The target, a thiamine pyrophosphate-dependent enzyme from Streptosporangiales (possibly one domain of it): MTPQPMTPQPMTPQPTIPPTTTPVMNSTEALEALIKCSGHQPVVFTTGYTCRRAYALHDAPNHFYMTGSMGLAGAIGTGLALADPATPVLVVDGDGSLLMNPANSLLATAYDVHNLHHVVLDNGRNESTGGQPTVAAGVRFPHLASGLGYRDARTVNDVHELAGRLGELTRDGGRGPTFTHCPVTDAGAHPGERVDIPLPEISQRLADWLAQHRRGRV

The starting minibinder: SKMDEFIEAFEKLAEAVLSGDKSDVDQDEVDEVQEKLEELLEEHPDNDQIQALAHVIQFTLDSDPGDPKAIKALKHLADLLKDIYDNQ

Modelled complex:
Amino acid sequence: MTPQPMTPQPMTPQPTIPPTTTPVMNSTEALEALIKCSGHQPVVFTTGYTCRRAYALHDAPNHFYMTGSMGLAGAIGTGLALADPATPVLVVDGDGSLLMNPANSLLATAYDVHNLHHVVLDNGRNESTGGQPTVAAGVRFPHLASGLGYRDARTVNDVHELAGRLGELTRDGGRGPTFTHCPVTDAGAHPGERVDIPLPEISQRLADWLAQHRRGRV
Amino acid sequence: SKMDEFIEAFEKLAEAVLSGDKSDVDQDEVDEVQEKLEELLEEHPDNDQIQALAHVIQFTLDSDPGDPKAIKALKHLADLLKDIYDNQ
């Protein structure tokens, strides 16, 4: 009895969301929604075009622009959220910045920092290295975030979904730590401006803002 | 180094809070940590990572330095600050 040769079938990759699909939301639209929905609450913007675009669109004393190395936005946001547990804190990261140091997520999730809300703008590029593709191709960010211990992790695909979610998290007392994955394009996005406020001044103005807005202060 | 002085002051505070024997924080120990952070800020005015993390640790200590959960999270932030300092 001769064994039948088995012709290997090619494994066709079947991505859940094809990488060639252009997101309908651009980075500027996402940032405008974030800034509008955050109101007076602290927002940490990761380094690179994320903070440069946010700065160019609208600067405010509650904005923390993390100029410098990637991967620190989550750690900064965690510290701010611990400092004022009554106030929601938004962290705006890129997919490259998140993947550089995912241990920032473990700080928030391991200590159940309920007022921290992480938003990842995913353009598939590492902005601090000149826009090279990230190794994040094929990463399912909501599954990664759930594995890291986020309480509520989801993808939002347009500005209306994003604004609705941000309203729930900031105005309606949504319990964190949360994770929001935002596929974005840079097509048509604002080019950004260099953040020309020195970081000691950014830090001090945010400290003053928190002192003014802590519950029970006049 | 100023970093070593900060770590030593912070670990002393952290040990006191995490031991569970004293729920009231010794303000002199908090003040020492704050002073060492201020010295780091003054010595590294152009290092954005040191500036950001040191200020965040200061803000957090100002709120409730006796909370063991906050102190455990701050230990990780202090370790990160030291890594950044050692690699500059």

The binder's third and fourth helices face a largely hydrophobic site. It is built from the target's helical stretches Leu72–Ala83, Asn104–Tyr111 and Leu199–Arg214, together with Phe64 in a strand and a loop from Met66 to Ser69. Every structure here, and every verdict on whether binding rises, falls or holds, is computed rather than measured. Each mutant is made from and compared with the running best, initially the starting design.

## Mutant 1

Binder Gln49 hydrogen-bonds to target Ser69 and lies against Leu72. Should I expect Q49L to boost predicted binding?

Result: No, expect a decline. The mutant has no reliable pose, but a polar side chain may suit this loop edge better than leucine.

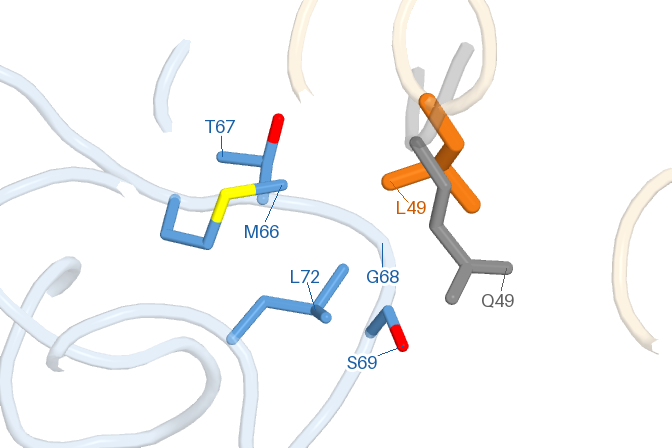
Q49L near target Ser69 and Leu72, with the old side chain gray, the new one orange and target residues blue. Dashes in these pictures mark polar contacts in a single prediction; a bond that most other predictions lack is treated as absent in the text.

## Mutant 2

Binder Leu53 rests on target Ile76, and binder Lys72 on target Tyr111. Is L53R/K72G likely to make the binder stickier?

Result: No, likely less sticky, and its placement is uncertain. Arginine may bring charge into a greasy patch and glycine may loosen the helix, but their effects cannot be separated.

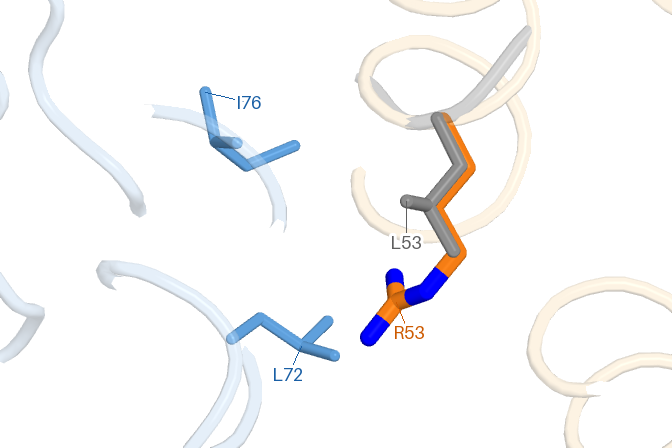
L53R, overlaid on the earlier pose, near target Leu72 and Ile76.

## Mutant 3

Binder Leu80 sits against target Leu72. Does L80W make a better binder in the model?

Result: No, a worse one. No dependable pose emerges; tryptophan is plausibly too bulky here.

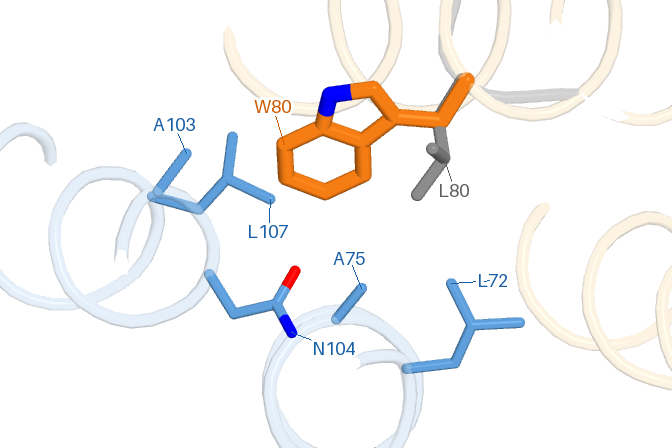
L80W, overlaid on the earlier pose, near target Leu72, Ala75 and Leu107.

## Mutant 4

Binder Leu77 contacts target Ala75. Is L77T a predicted upgrade or downgrade?

Result: A downgrade, with no clear docking position. Shorter and more polar, threonine may fail to cover the small alanine.

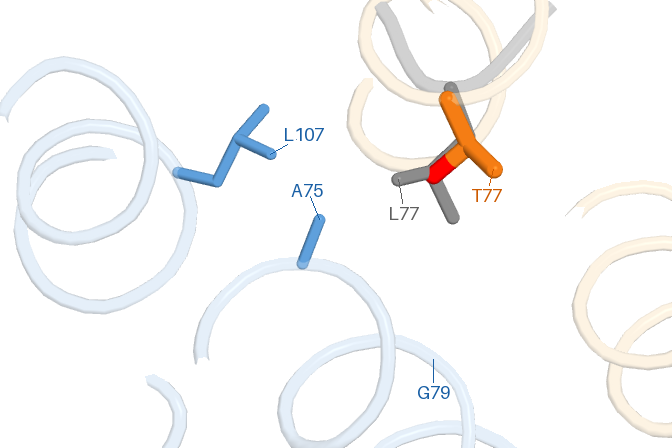
L77T, overlaid on the earlier pose, near target Ala75 and Gly79.

## Mutant 5

L77V replaces the same leucine over target Ala75. Is the modelled binder better or worse?

Result: Worse, again without a trustworthy pose. Valine is nonpolar, so hydrophobicity alone seems insufficient; leucine's reach or helix preference may matter.

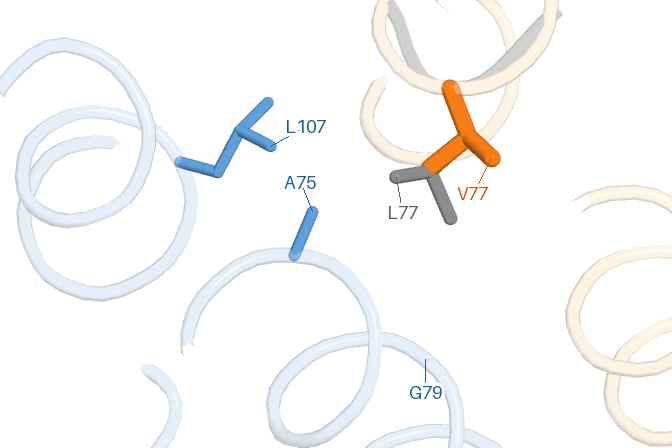
L77V, overlaid on the earlier pose, near target Ala75 and Gly79.

## Mutant 6

L77S puts serine where binder Leu77 meets target Ala75. Is predicted binding preserved?

Result: No, it is reduced. The pose is unresolved, but the outcome fits a need for a longer nonpolar side chain.

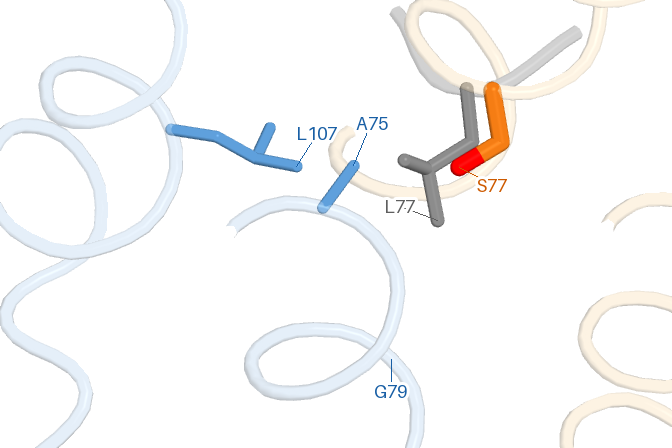
L77S near target Ala75, Gly79 and Leu107.

## Mutant 7

Binder Leu53 leans on target Ile76. Should I expect L53I to boost computed binding?

Result: No, expect little change. Isoleucine only grazes target Ile76, binder Ile84 leaves target Leu72, and binder Gln49 loses its hydrogen bond to target Ser69. That bond therefore seems dispensable, and unlikely to explain Q49L alone.

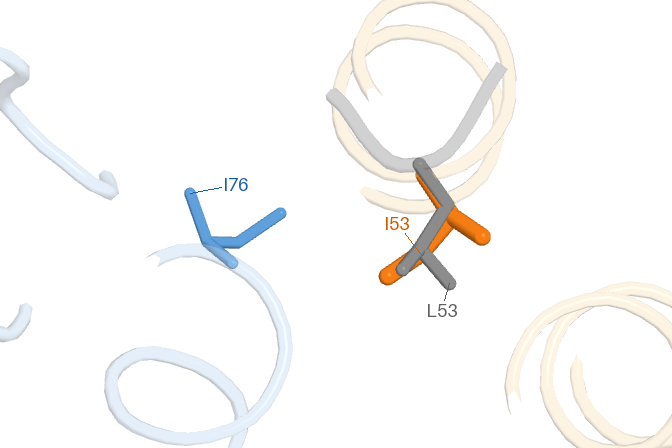
L53I beside target Ile76.

## Mutant 8

Binder Gln49 touches target Ser69 and Leu72, while binder Leu77 covers target Ala75. Is Q49L/L77N likely to be stickier?

Result: No, likely less sticky, with no convincing pose. Q49L already fares worse alone, so asparagine's share is unknown.

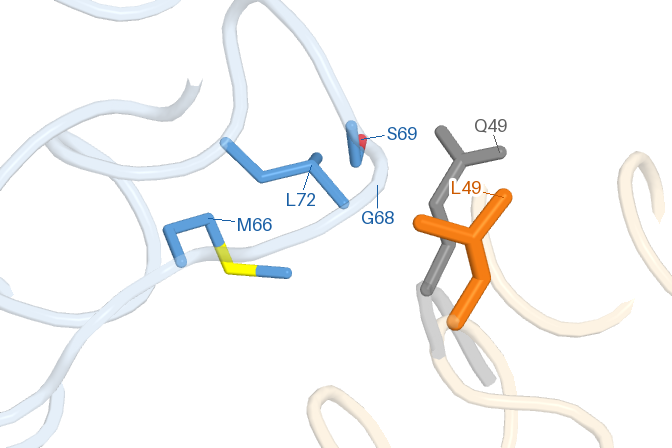
Q49L near target Met66, Ser69 and Leu72.

## Mutant 9

Binder Thr60 hydrogen-bonds to the backbone of target Gly79. Does T60V make a better predicted binder?

Result: No, it is about the same. Valine keeps threonine's shape without the hydroxyl, so shape may suffice, though an uncertain pose leaves this in doubt. Thr60 stays.

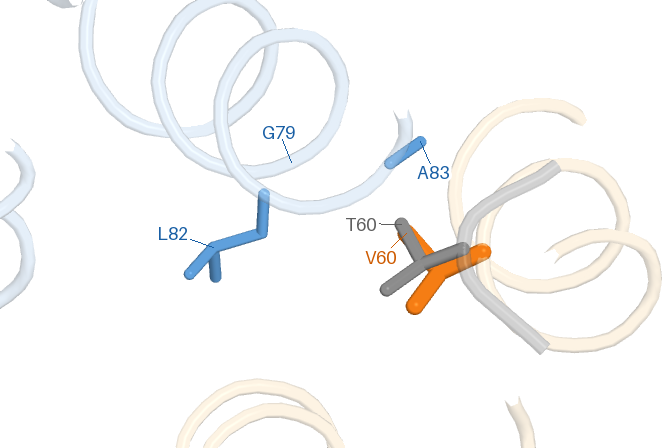
T60V near target Gly79, Leu82 and Ala83.

## Mutant 10

Binder Lys72 lies along target Tyr111. Is K72W a modelled upgrade or downgrade?

Result: Neither; a sideways move. The binder docks differently, with tryptophan on target Leu199 and Pro200, so this says little about the original site. The starting design remains the running best.

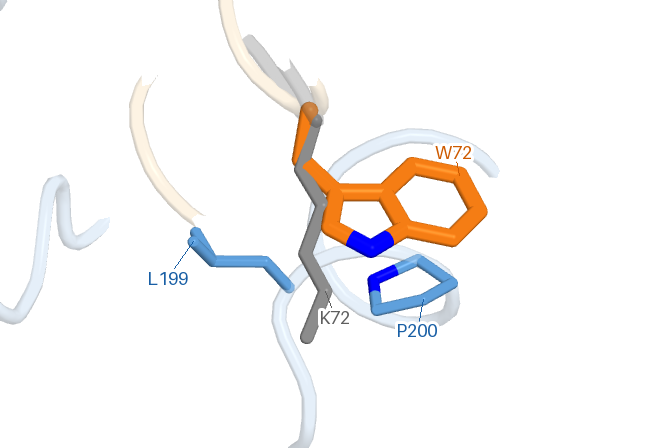
K72W near target Leu199 and Pro200, with the old binder overlaid on the new pose.

## Mutant 11

Binder Phe59 contacts target Leu80, Ser203 and Ala207, and binder Ser63 contacts target Ala83. Is F59M/S63G predicted to bind better or worse?

Result: Far better, and it becomes the running best. Met59 keeps target Leu80 and Ala207, Gly63 hardly reaches target Ala83, and binder Thr60 gains target Leu82. A flexible methionine and less bulk may let the helix settle, though neither substitution can be credited alone.

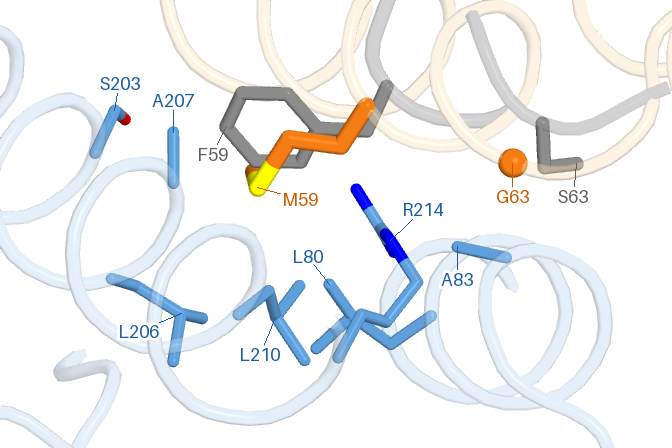
F59M/S63G near target Leu80, Ala83, Ser203 and Ala207.

## Mutant 12

Binder Ala70 just brushes target Leu82. Is computed binding preserved in A70Y?

Result: No, it is reduced. Tyrosine reaches target Leu82 and Pro85, and other contacts form, but binder Lys69 stops resting on target Tyr111. The ring may nudge the binder out of a better fit.

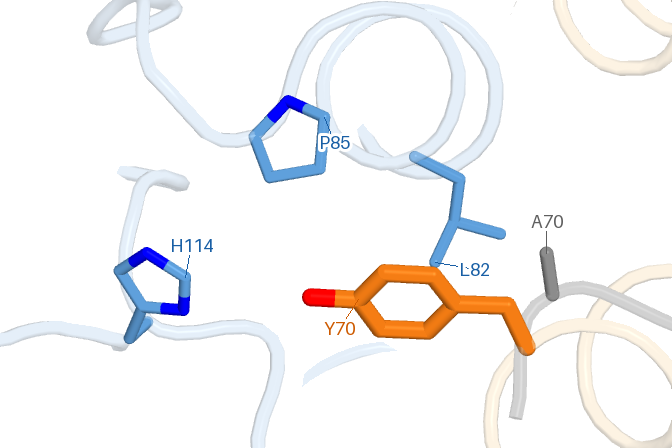
A70Y near target Leu82, Pro85 and His114.

## Mutant 13

Binder Asp48 sits against target Leu199. Should I expect D48H to boost predicted binding?

Result: No, expect a steep decline. Histidine still touches target Leu199, while binder Ala52 loses target Met66. These contacts hardly explain the drop; aspartate's charge or compactness may matter.

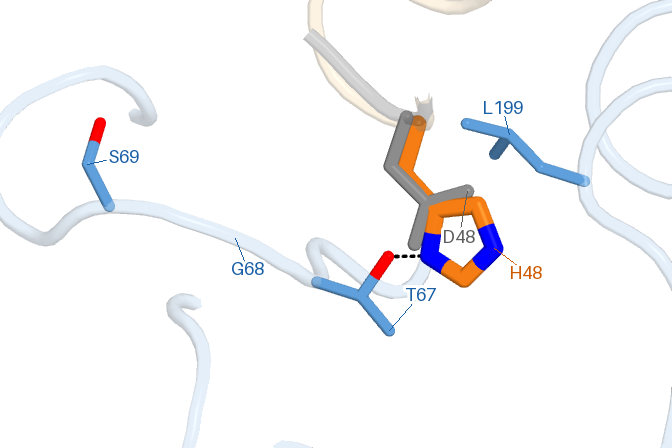
D48H near target Thr67, Ser69 and Leu199.

## Mutant 14

Binder His55 presses on target Pro200 and Ser203. Is H55G likely to make the binder stickier?

Result: Yes, likely stickier, and it is carried forward. Glycine scarcely meets target Ser203, but binder Val56 now reaches target Leu80. Removing the ring may let the helix sit closer.

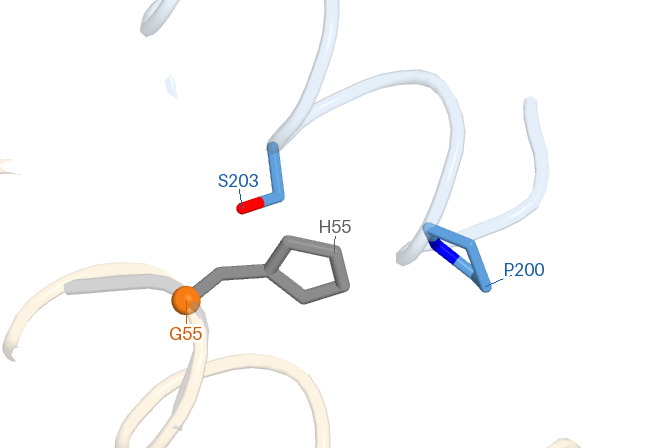
H55G near target Pro200 and Ser203.

## Mutant 15

Binder Gln51 spans target Leu199 and Pro200. Does Q51Y make a better binder in the model?

Result: No, a much worse one. Tyrosine keeps target Pro200 but loses Leu199, suggesting that a rigid ring fits this helix less well than slender glutamine.

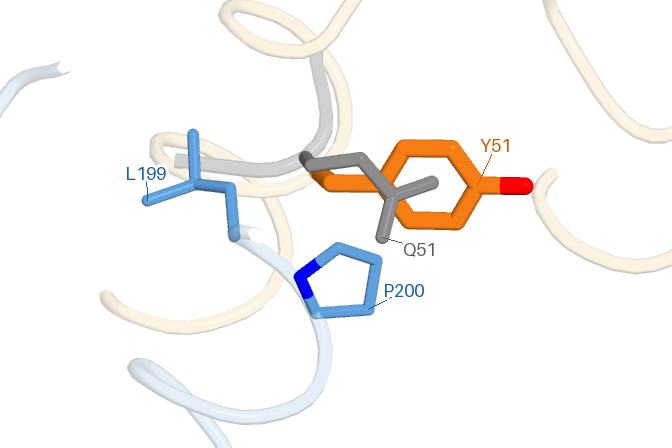
Q51Y near target Leu199 and Pro200.

## Mutant 16

Binder Ala73 touches target Leu107 and Tyr111. Is A73V a predicted upgrade or downgrade?

Result: An upgrade, and the new running best. Valine keeps target Tyr111 and trades Leu107 for Thr78 and Leu82. Binder Lys69 gains a hydrogen bond to the target Tyr111 backbone, although binder Ala52 loses target Met66 and Ile76. The added methyl groups probably fill spare room.

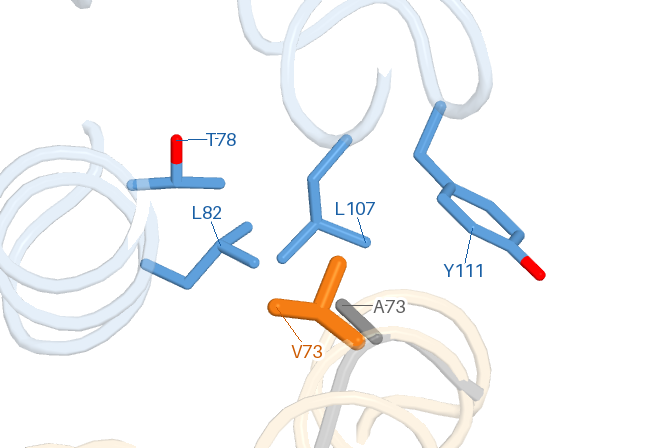
A73V among target Thr78, Leu82, Leu107 and Tyr111.

## Mutant 17

Binder Val56 nestles against target Ile76, Gly79 and Leu80, while binder Ala70 skims target Leu82. Is V56I/A70L modelled as better or worse?

Result: Much worse. Ile56 loses target Gly79, and Leu70 still only skims target Leu82. Binder Thr60 shifts its packing from target Leu82 to Gly79, and hydrogen bonds disappear between binder Lys69 and target Asp112 and between binder His76 and target Tyr111. Extra bulk at either position may disturb the fit.

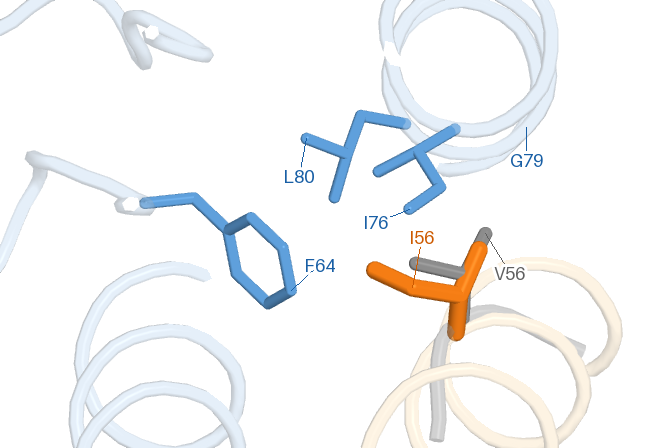
V56I near target Phe64, Ile76, Gly79 and Leu80.

## Mutant 18

Binder Gln51 lies on target Leu199 and Pro200. Binder Lys69 contacts target Leu82 and Tyr111 and hydrogen-bonds to the backbone of Tyr111 and Asp112. Is predicted binding preserved in Q51K/K69W?

Result: No, it is greatly reduced, and no pose is credible. Tryptophan probably cannot reproduce lysine's backbone bonds, but Q51K may share the blame.

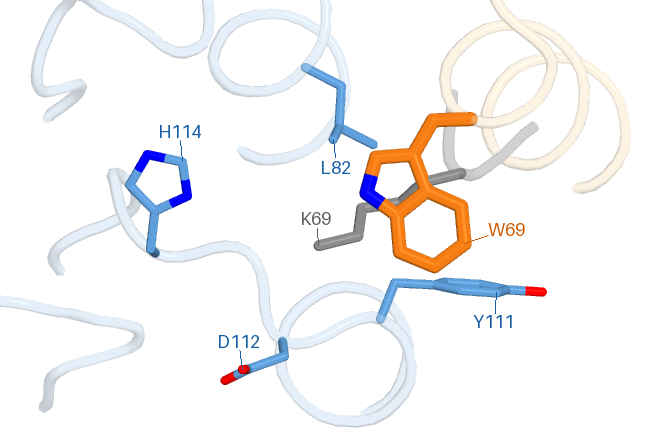
K69W near target Leu82, Tyr111 and Asp112.

## What the predictions favor

The best design overall carries H55G/F59M/S63G/A73V and is predicted to bind far better than the start, with a confidently modelled interface: SKMDEFIEAFEKLAEAVLSGDKSDVDQDEVDEVQEKLEELLEEHPDNDQIQALAGVIQMTLDGDPGDPKAIKVLKHLADLLKDIYDNQ

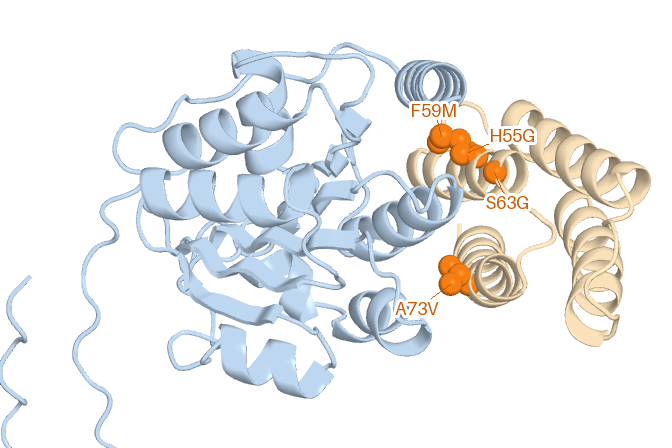
The final complex, with the target pale blue, the binder pale orange and side chains that differ from the start as orange spheres.

The predictions favor a closely fitted hydrophobic core. Binder Val56 covers target Ile76, Gly79 and Leu80, Met59 reaches target Leu80, Leu206, Ala207 and Leu210, and Val73 fits among target Thr78, Leu82 and Tyr111. Leucine is preferred at binder positions 77 and 80, while position 53 accepts leucine or isoleucine. Small residues suit binder positions 55 and 70, and perhaps 63, where glycine is tested only alongside Met59.

Around this core, the models favor keeping the binder's polar residues: Asp48 and Gln49 by the target's Thr67–Ser69 loop, Gln51 on target Leu199 and Pro200, and Lys69 and His76 at target Tyr111. Binder Thr60 bonds to the target Gly79 backbone, though valine may serve at that position.

They argue against shortening binder Leu77, replacing Gln49 with leucine, or adding rings at binder positions 48, 51, 70 and 80. This target appears to reward a close fit more than added bulk.